The target is a GNAT family N-acetyltransferase from Bacillales, an enzyme class that transfers acetyl groups from acetyl-CoA to amines. The sequence used may represent only one domain.

Target sequence: MKNDETYILAIFDKNNQHIGMIDLVTIRRGIFQWGECGYFIHNQFWRNGYAYEALRKTLYIADKELEFHRLESHVNLDNDPSIKLLQKSGFEYECTRKNFIYEFEQWTDNHIYYINFDDNNNQQN

Starting minibinder, 81 residues: SFLRIPLMRRGKIKLTPEERAENIKRMEEIIAAVRRQIEATEDPRERAQLEMALAIYERLLAMLRAGDDSGVTGREVEVED

A model of the two together, with the target as the first chain:
């Protein structure tokens, strides 16, 4: 059973350009096997499918190499690009948490998206 | 692609010397690549984003070199067009 705290995955294209970063944080092992997935793509590289490709590869790593059961991603209510990316990648909406994360000098509401990896393959299509 | 996973206890991580050395080398390579990209980037907004990523990677490298209890693994994910 893994006992880890953080993973940072640097995203590069074939020309060795740094595209962005995905992190796996807030890891809880033991009976949970949970993690939180966050990402950041440099503005000039959005719309090239890089975020989706990188997230798919990260999900494979999380599932098969790191043996997570569940990942969550927490997004601001007006972050439509991230919401669409998560949905396309197989994450499902679970709930909205009020005043959940301190950002932009205030406590912000966040949608909680999740994906569970076991034999229940609900993320297809 | 191969991912090296640090072994961690609750609130701590302990890497073997070999794991630590490999993570340090990987982070140094990532940092070098980002620095080169920053030097080639003229747009101030694009540079600022790269500099933010660089600061994160430099902090992680410093933790690894200090033998910090926190577990962090630097990793590349290559994307295709």
């Amino acid at each position: 059973m893994k006992n880890d705290e953080t993973y940072i995955l640097a995203i590069f294209d074939k020309n060795n350009q740094h595209i962005g970063m995905i992190d796996l944080v807030t890891i809880r092992r033991g009976i949970f096997q949970w993690g939180e997935c966050g990402y950041f793509i440099h503005n000039q590289f959005w719309r090239n499918g890089y975020a989706y490709e990188a997230l798919r590869k990260t999900l494979y790593i999380a599932d098969k190499e790191l043996e997570f059961h569940r990942l969550e991603s927490h997004v601001n209510l007006d972050n439509d690009p991230s919401i669409k990316l998560l949905q396309k990648s197989g994450f499902e909406y679970e709930c909205t948490r009020k005043n959940f994360i301190y950002e932009f000098e205030q406590w912000t509401d966040n949608h909680i998206y999740y994906i569970n990896f076991d034999d229940n393959n609900n993320q297809q299509n | 692609s191969f991912l090296r996973i640090p072994l961690m206890r609750r609130g701590k991580i302990k890497l073997t010397p070999e794991e630590r050395a490999e993570n340090i080398k990987r982070m140094e390579e990532i940092i070098a690549a980002v620095r080169r990209q920053i030097e080639a980037t003229e747009d101030p907004r694009e540079r600022a984003q790269l500099e933010m990523a660089l600061a994160i990677y430099e902090r992680l490298l410093a933790m690894l070199r200090a033998g910090d209890d926190s577990g962090v693994t630097g990793r590349e994910v290559e994307v295709e067009d």

The site centers on a β-strand near the target's N-terminus. The binder's own strand pairs with the backbone of target Ala10 and Phe12, while its two helices cover a neighboring surface that includes target His18, Met21, Phe40 and His42. All structures and binding changes described here are computational predictions, not experimental observations.

## Step 1: A53M and V79I

Consider first A53M with V79I, which leaves predicted binding about the same. Binder Met53 keeps alanine's contact with target Phe40 and reaches Gly20 and Met21, while binder Ile79 adds target Ile19, Ala54 and Lys57. The pose shifts, however, and binder Gln49 leaves target Phe40, perhaps offsetting the extra packing. The starting design remains the current lead.

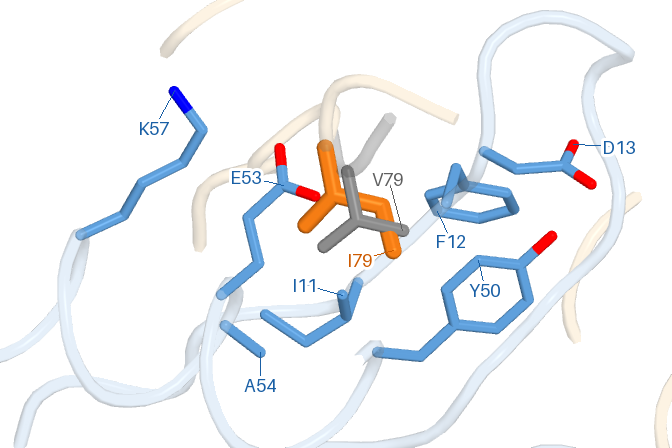
V79I near target Phe12, Tyr50, Glu53 and Lys57, with the old side chain gray, the new one orange and target residues blue. Dashes in these pictures mark polar contacts in a single prediction; the text counts only contacts that most of the models share.

## Step 2: V72M, R75K and E76K

Carrying the strand swaps V72M, R75K and E76K, the design is predicted to be a stronger binder. Binder Met72 packs against target Thr6, which valine only grazed. Binder Lys75 retains the backbone bond to target Ala10, adds pairing with Ile8, packs on Leu9 and forms a salt bridge with Glu65. Binder Lys76 stays against target Phe12 and gains a hydrogen bond to Asn16.

In the shifted pose, binder Thr73 also pairs with target Thr6, although binder Gln49 loses target Phe40. Longer strand pairing plausibly explains the gain, but no single swap can be credited. All three are carried forward.

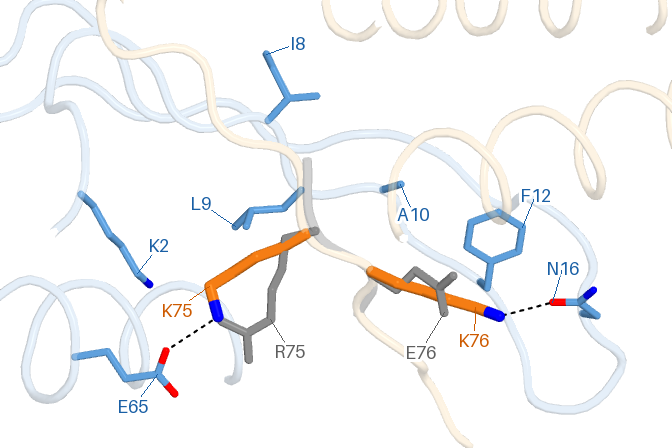
R75K and E76K with target Ile8, Leu9, Ala10, Phe12, Asn16 and Glu65.

## Step 3: L15Y

The swap modeled here is L15Y, and it appears to leave binding unaffected. In this binder loop, leucine only brushes target Met1, and tyrosine finds no lasting partner. The pose shifts and binder Val77 picks up target Ile11, without evident benefit. The swap is not kept.

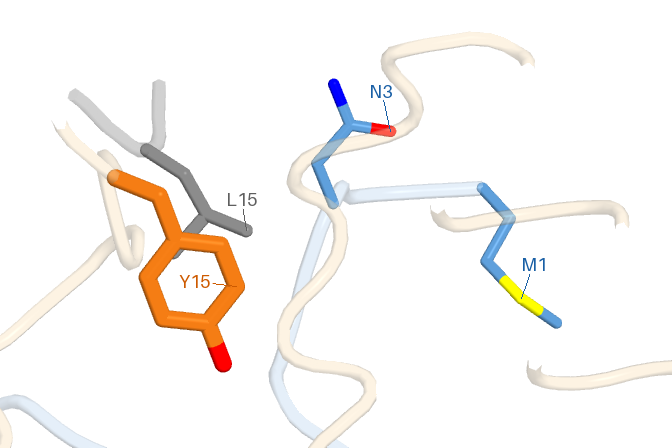
L15Y with target Met1 and Asn3.

## Step 4: L50P and E78Y

Next come L50P and E78Y, which together weaken predicted binding. In the current lead, binder Leu50 rests on target His42, while binder Glu78 has only marginal contacts. The variant cannot be placed reliably, so its contacts are unknown. Proline lacks a backbone amide hydrogen and may disrupt the second helix, though the tyrosine could also contribute. Both are dropped.

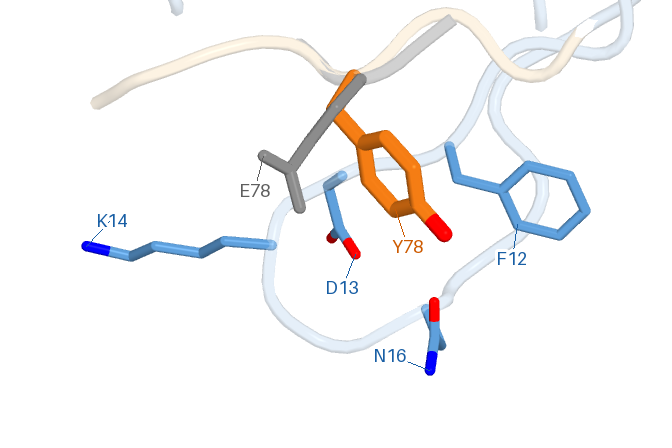
E78Y with target Phe12, Asp13, Lys14 and Asn16.

## Step 5: K12P, I56W and D81V

With K12P, I56W and D81V, the design is predicted to be a weaker binder than the current lead. Binder position 12 has no stable contact before or after, and binder Trp56 packs on target Met21 just as isoleucine did. Binder Val81 gives up a backbone hydrogen bond to target Glu53 and settles on target Tyr50, which binder Val79 loses as the pose shifts. This exchange may be costly, as may the bulky tryptophan. None is retained.

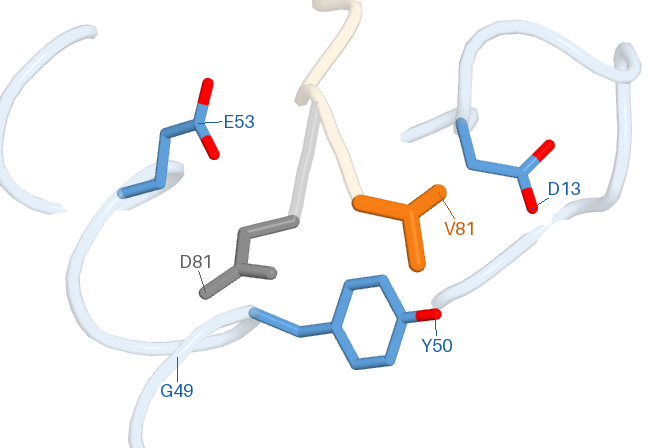
D81V with target Asp13, Gly49, Tyr50 and Glu53.

## Step 6: R36H, Q37R and G71N

The swaps modeled in this step are R36H, Q37R and G71N, which appear to impair binding severely. Binder Arg36 scarcely reaches target Asn16, but binder Gln37 packs on target Gln17 and His18 and hydrogen-bonds to the His18 backbone. Binder Gly71 pairs with target Thr6. No dependable pose emerges; arginine may fit the glutamine's niche poorly, or asparagine may restrict a loop that needs glycine's flexibility. The current lead stands.

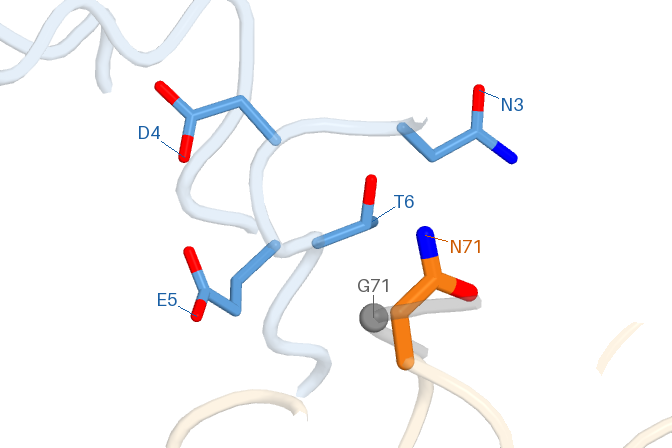
G71N with target Asn3, Asp4, Glu5 and Thr6.

## Step 7: Q37F, E46K and D69E

Turning to Q37F, E46K and D69E, predicted binding falls sharply, and the swaps are discarded. Phenylalanine cannot supply binder Gln37's side-chain hydrogen bond. E46K reverses a charge beside target Gln44, and D69E lengthens a loop residue that contacts target Asn3. With the variant's placement uncertain, these effects cannot be separated.

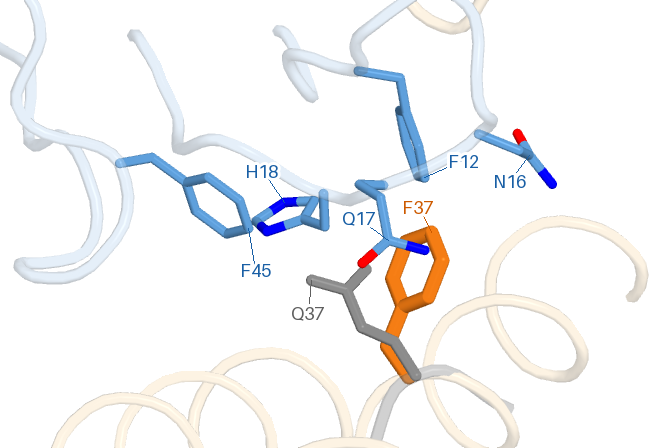
Q37F, laid onto the earlier design's pose, with target Phe12, Gln17, His18 and Phe45.

## Step 8: Q37S, M72V and K75R

Bearing Q37S, M72V and K75R, the design is expected to be a weaker binder. Serine is polar but probably too short to replace binder Gln37 against target His18. The other swaps restore starting residues, putting the packing on target Thr6 and the salt bridge with target Glu65 at risk. The modeled pose is too uncertain to confirm these losses, and the current lead is unchanged.

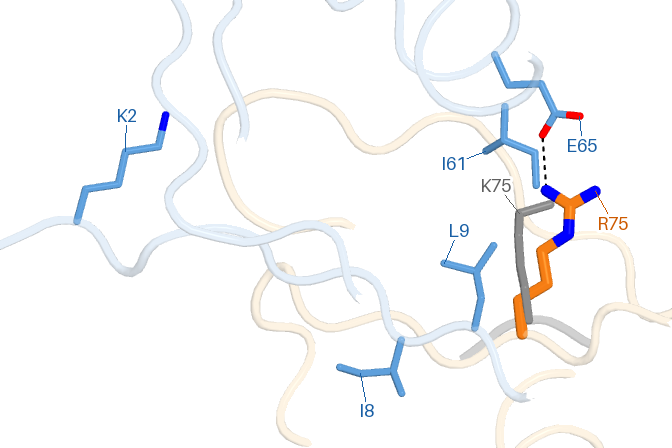
K75R with target Ile8, Leu9, Ile61 and Glu65.

## Step 9: A33E and E78A

The pair modeled here, A33E and E78A, appears to impair binding and is set aside. Binder Ala33 lies against target Phe12, where a larger, charged side chain could be hard to bury. Binder Glu78 makes little contact, yet both variants that replace it fare worse, so it may matter too. No trustworthy pose is available to decide.

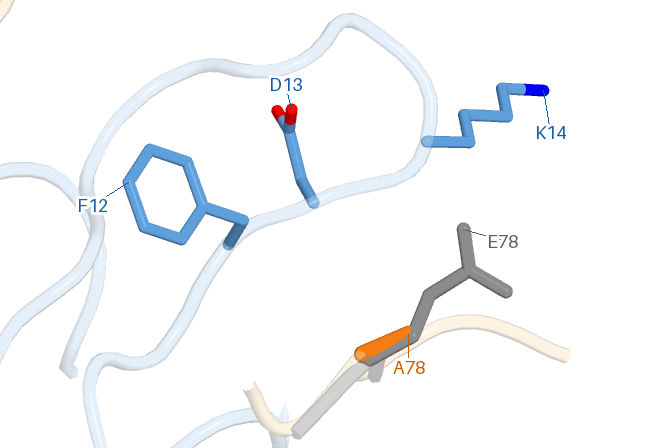
E78A with target Phe12, Asp13 and Lys14.

## Step 10: Q37L

Consider Q37L alone, which greatly weakens predicted binding and is not kept. Leucine approaches glutamine in size but has no amide to bond with the backbone of target His18, and the complex no longer takes a well-defined pose. This swap isolates binder Gln37. Together with the arginine, phenylalanine and serine variants, it suggests that the position needs both glutamine's reach and its neutral, polar tip.

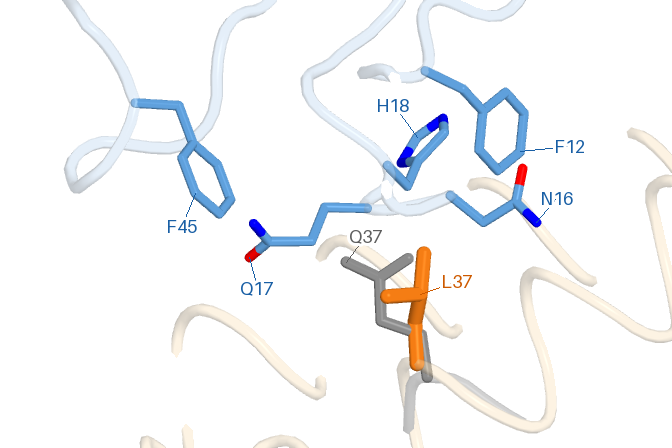
Q37L with target Phe12, Asn16, Gln17, His18 and Phe45.

## Step 11: Y57F and M72F

Carrying Y57F and M72F, the binder is predicted to be far weaker than the current lead. Binder Tyr57 packs on target Ile8, Ala10, His18 and Met21 and hydrogen-bonds to His18. Phenylalanine keeps the ring but lacks the hydroxyl, a plausible cause of the loss. However, a rigid ring at binder position 72 may also crowd target Thr6, and no reliable pose distinguishes these explanations. Neither swap is kept.

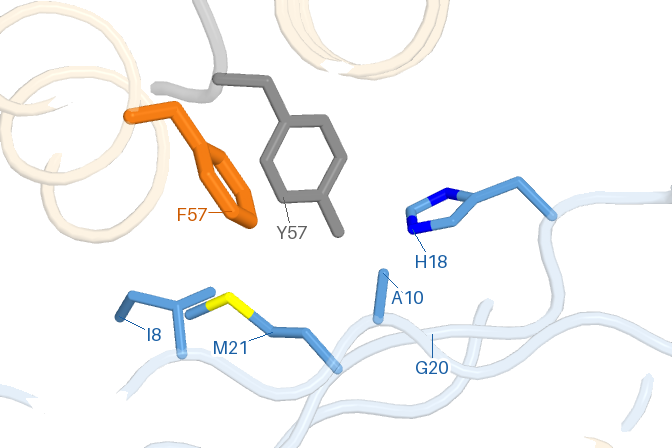
Y57F with target Ile8, Ala10, His18, Gly20 and Met21.

## Step 12: L3P, V79I and D81N

The swaps modeled next are L3P, V79I and D81N, and they appear to enhance binding. Binder position 3 stays clear of the target. Binder Ile79 gains target Ile19 and Lys57 while losing Ile11 and a backbone bond to Lys14. Binder Asn81 keeps the backbone bond to target Glu53, adds packing on target Tyr50 and removes a negative charge near that glutamate.

Elsewhere, binder Val77 gains target Ile11 and binder Glu80 packs on target Glu53, while binder Met72 loses target Thr6. Since V79I brought no gain alongside A53M, its own contribution is uncertain. All three enter the current lead.

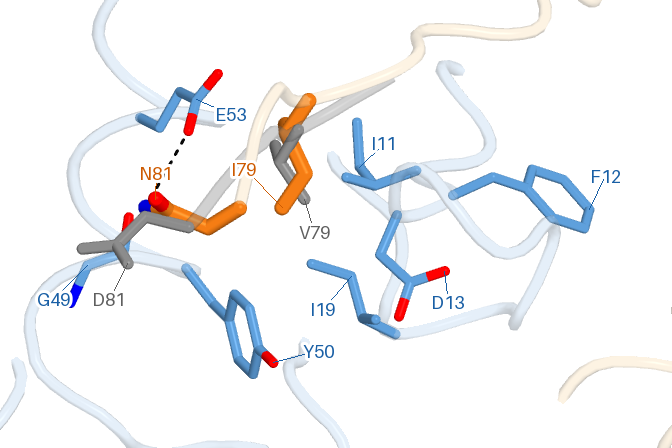
V79I and D81N with target Phe12, Ile19, Tyr50 and Glu53.

## Step 13: E46D and E80D

Now consider E46D and E80D, which improve predicted binding and are carried forward. Both shorten an acidic side chain. Binder Asp46 still packs on target Gln44. Binder Asp80 keeps its backbone bond to target Glu53 and stops packing against it, though the like charges remain close. These contacts do not clearly explain the gain.

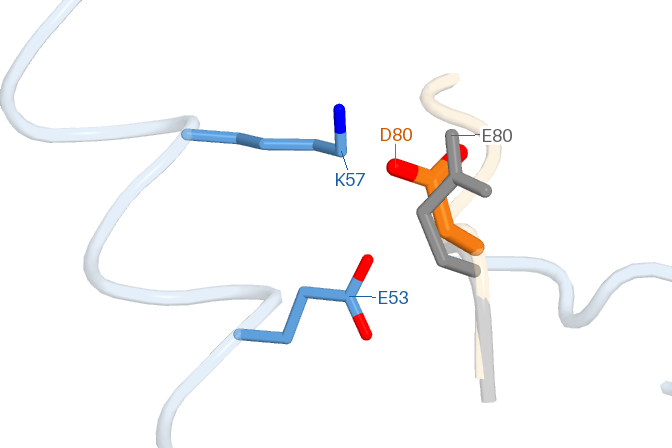
E80D with target Glu53 and Lys57.

## Step 14: F2M, L50Y and N81L

With F2M, L50Y and N81L, the design is expected to bind far more weakly. Binder position 2 remains without a steady partner. Binder Tyr50 keeps target His42 and hydrogen-bonds to Gln44, but binder Asp46 and Gln49 lose target Gln44 and Asn43, respectively, suggesting that the ring displaces its neighbors. Binder Leu81 packs on target Gly49, Tyr50 and Glu53 but, like valine earlier, lacks the backbone bond to Glu53. All are rejected.

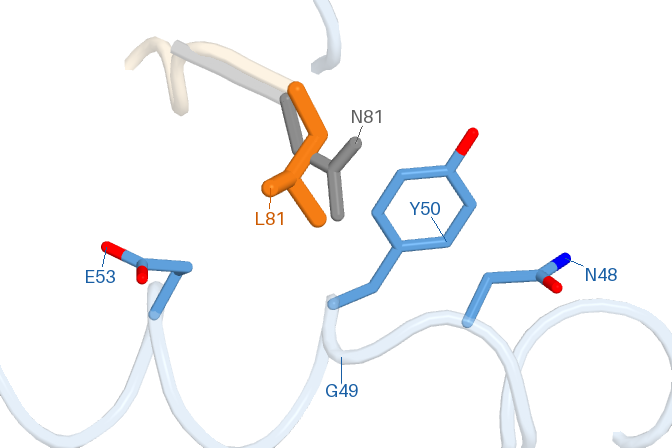
N81L with target Asn48, Gly49, Tyr50 and Glu53.

## Step 15: G74V

Modeled alone, G74V appears to enhance binding and joins the current lead. Valine, like glycine, hardly contacts target Ile8. Instead, the pose shifts, and binder Arg4 forms a salt bridge with target Glu103 and hydrogen bonds to target Asn110 and the backbone of target His74. The benefit therefore seems indirect: β-branched valine favors strand geometry and may stiffen the binder in a productive orientation.

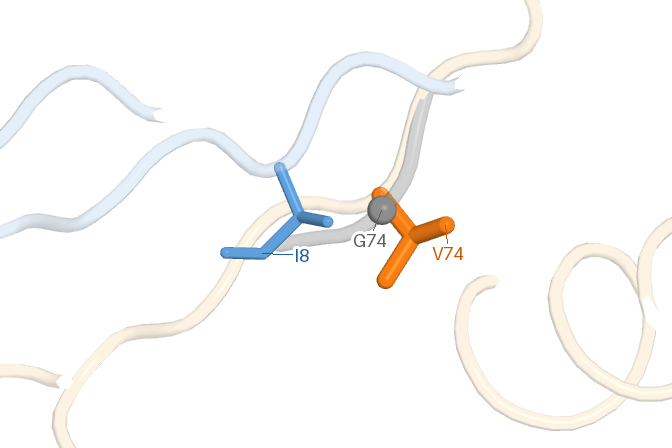
G74V beside target Ile8.

## Step 16: R10K, I30M and L50Y

Consider R10K, I30M and L50Y, which sharply reduce predicted binding and are not adopted. Binder Lys10 sits near the like charge of target Arg29, whereas the arginine it replaces had no steady contact. Binder Met30 preserves packing on target Ala10 and Phe12, and binder Tyr50 again touches target His42 and bonds to Gln44. The pose shifts, bringing binder Lys75 onto target Ile61 but breaking binder Arg4's polar network. L50Y now features in two large losses, which casts suspicion on it without isolating it.

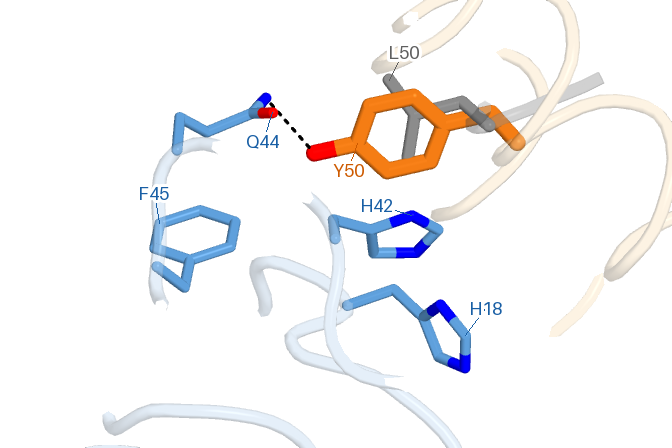
L50Y with target His18, His42, Gln44 and Phe45.

## The resulting design and what the target favors

The best design is that of step 15, combining L3P, E46D, V72M, G74V, R75K, E76K, V79I, E80D and D81N. It is predicted to bind far better than the starting design, with a confidently modeled interface.

Final sequence: SFPRIPLMRRGKIKLTPEERAENIKRMEEIIAAVRRQIEATEDPRDRAQLEMALAIYERLLAMLRAGDDSGMTVKKVEIDN

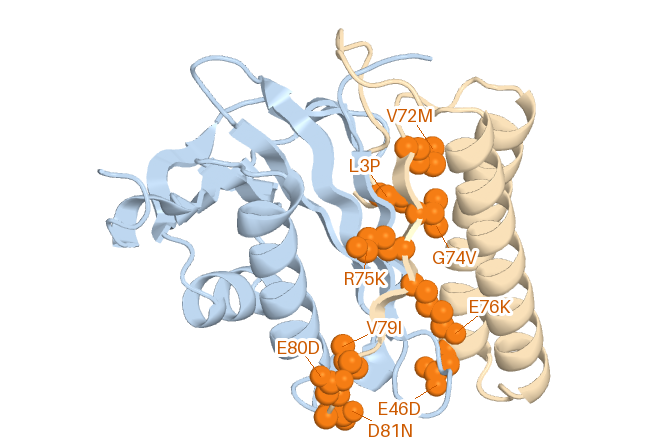
The final complex, with the target pale blue, the binder pale orange and side chains that differ from the start as orange spheres.

The predictions favor a binder strand paired along target Thr6 to Phe12, with valine at binder position 74 and lysines at 75 and 76 reaching target Glu65 and Asn16. On the helices, they favor polar groups directed at target His18: binder Gln37, which has the most direct support, and probably Tyr57. Around these, binder Ile30, Ala33, Leu50, Met52, Ile56 and Leu60 supply nonpolar packing. At the margins, the preferred design places binder Arg4 against target Glu103 and keeps the backbone of binder Asp80 and Asn81 bonded to target Glu53.

The predictions argue against replacing binder Gln37. More tentatively, since these swaps came in groups, they disfavor removing the hydroxyl of binder Tyr57 or introducing proline or tyrosine at binder position 50, a charge at 33, or a hydrophobic residue at 81. Extra packing often brings no predicted gain, especially when existing polar bonds are lost.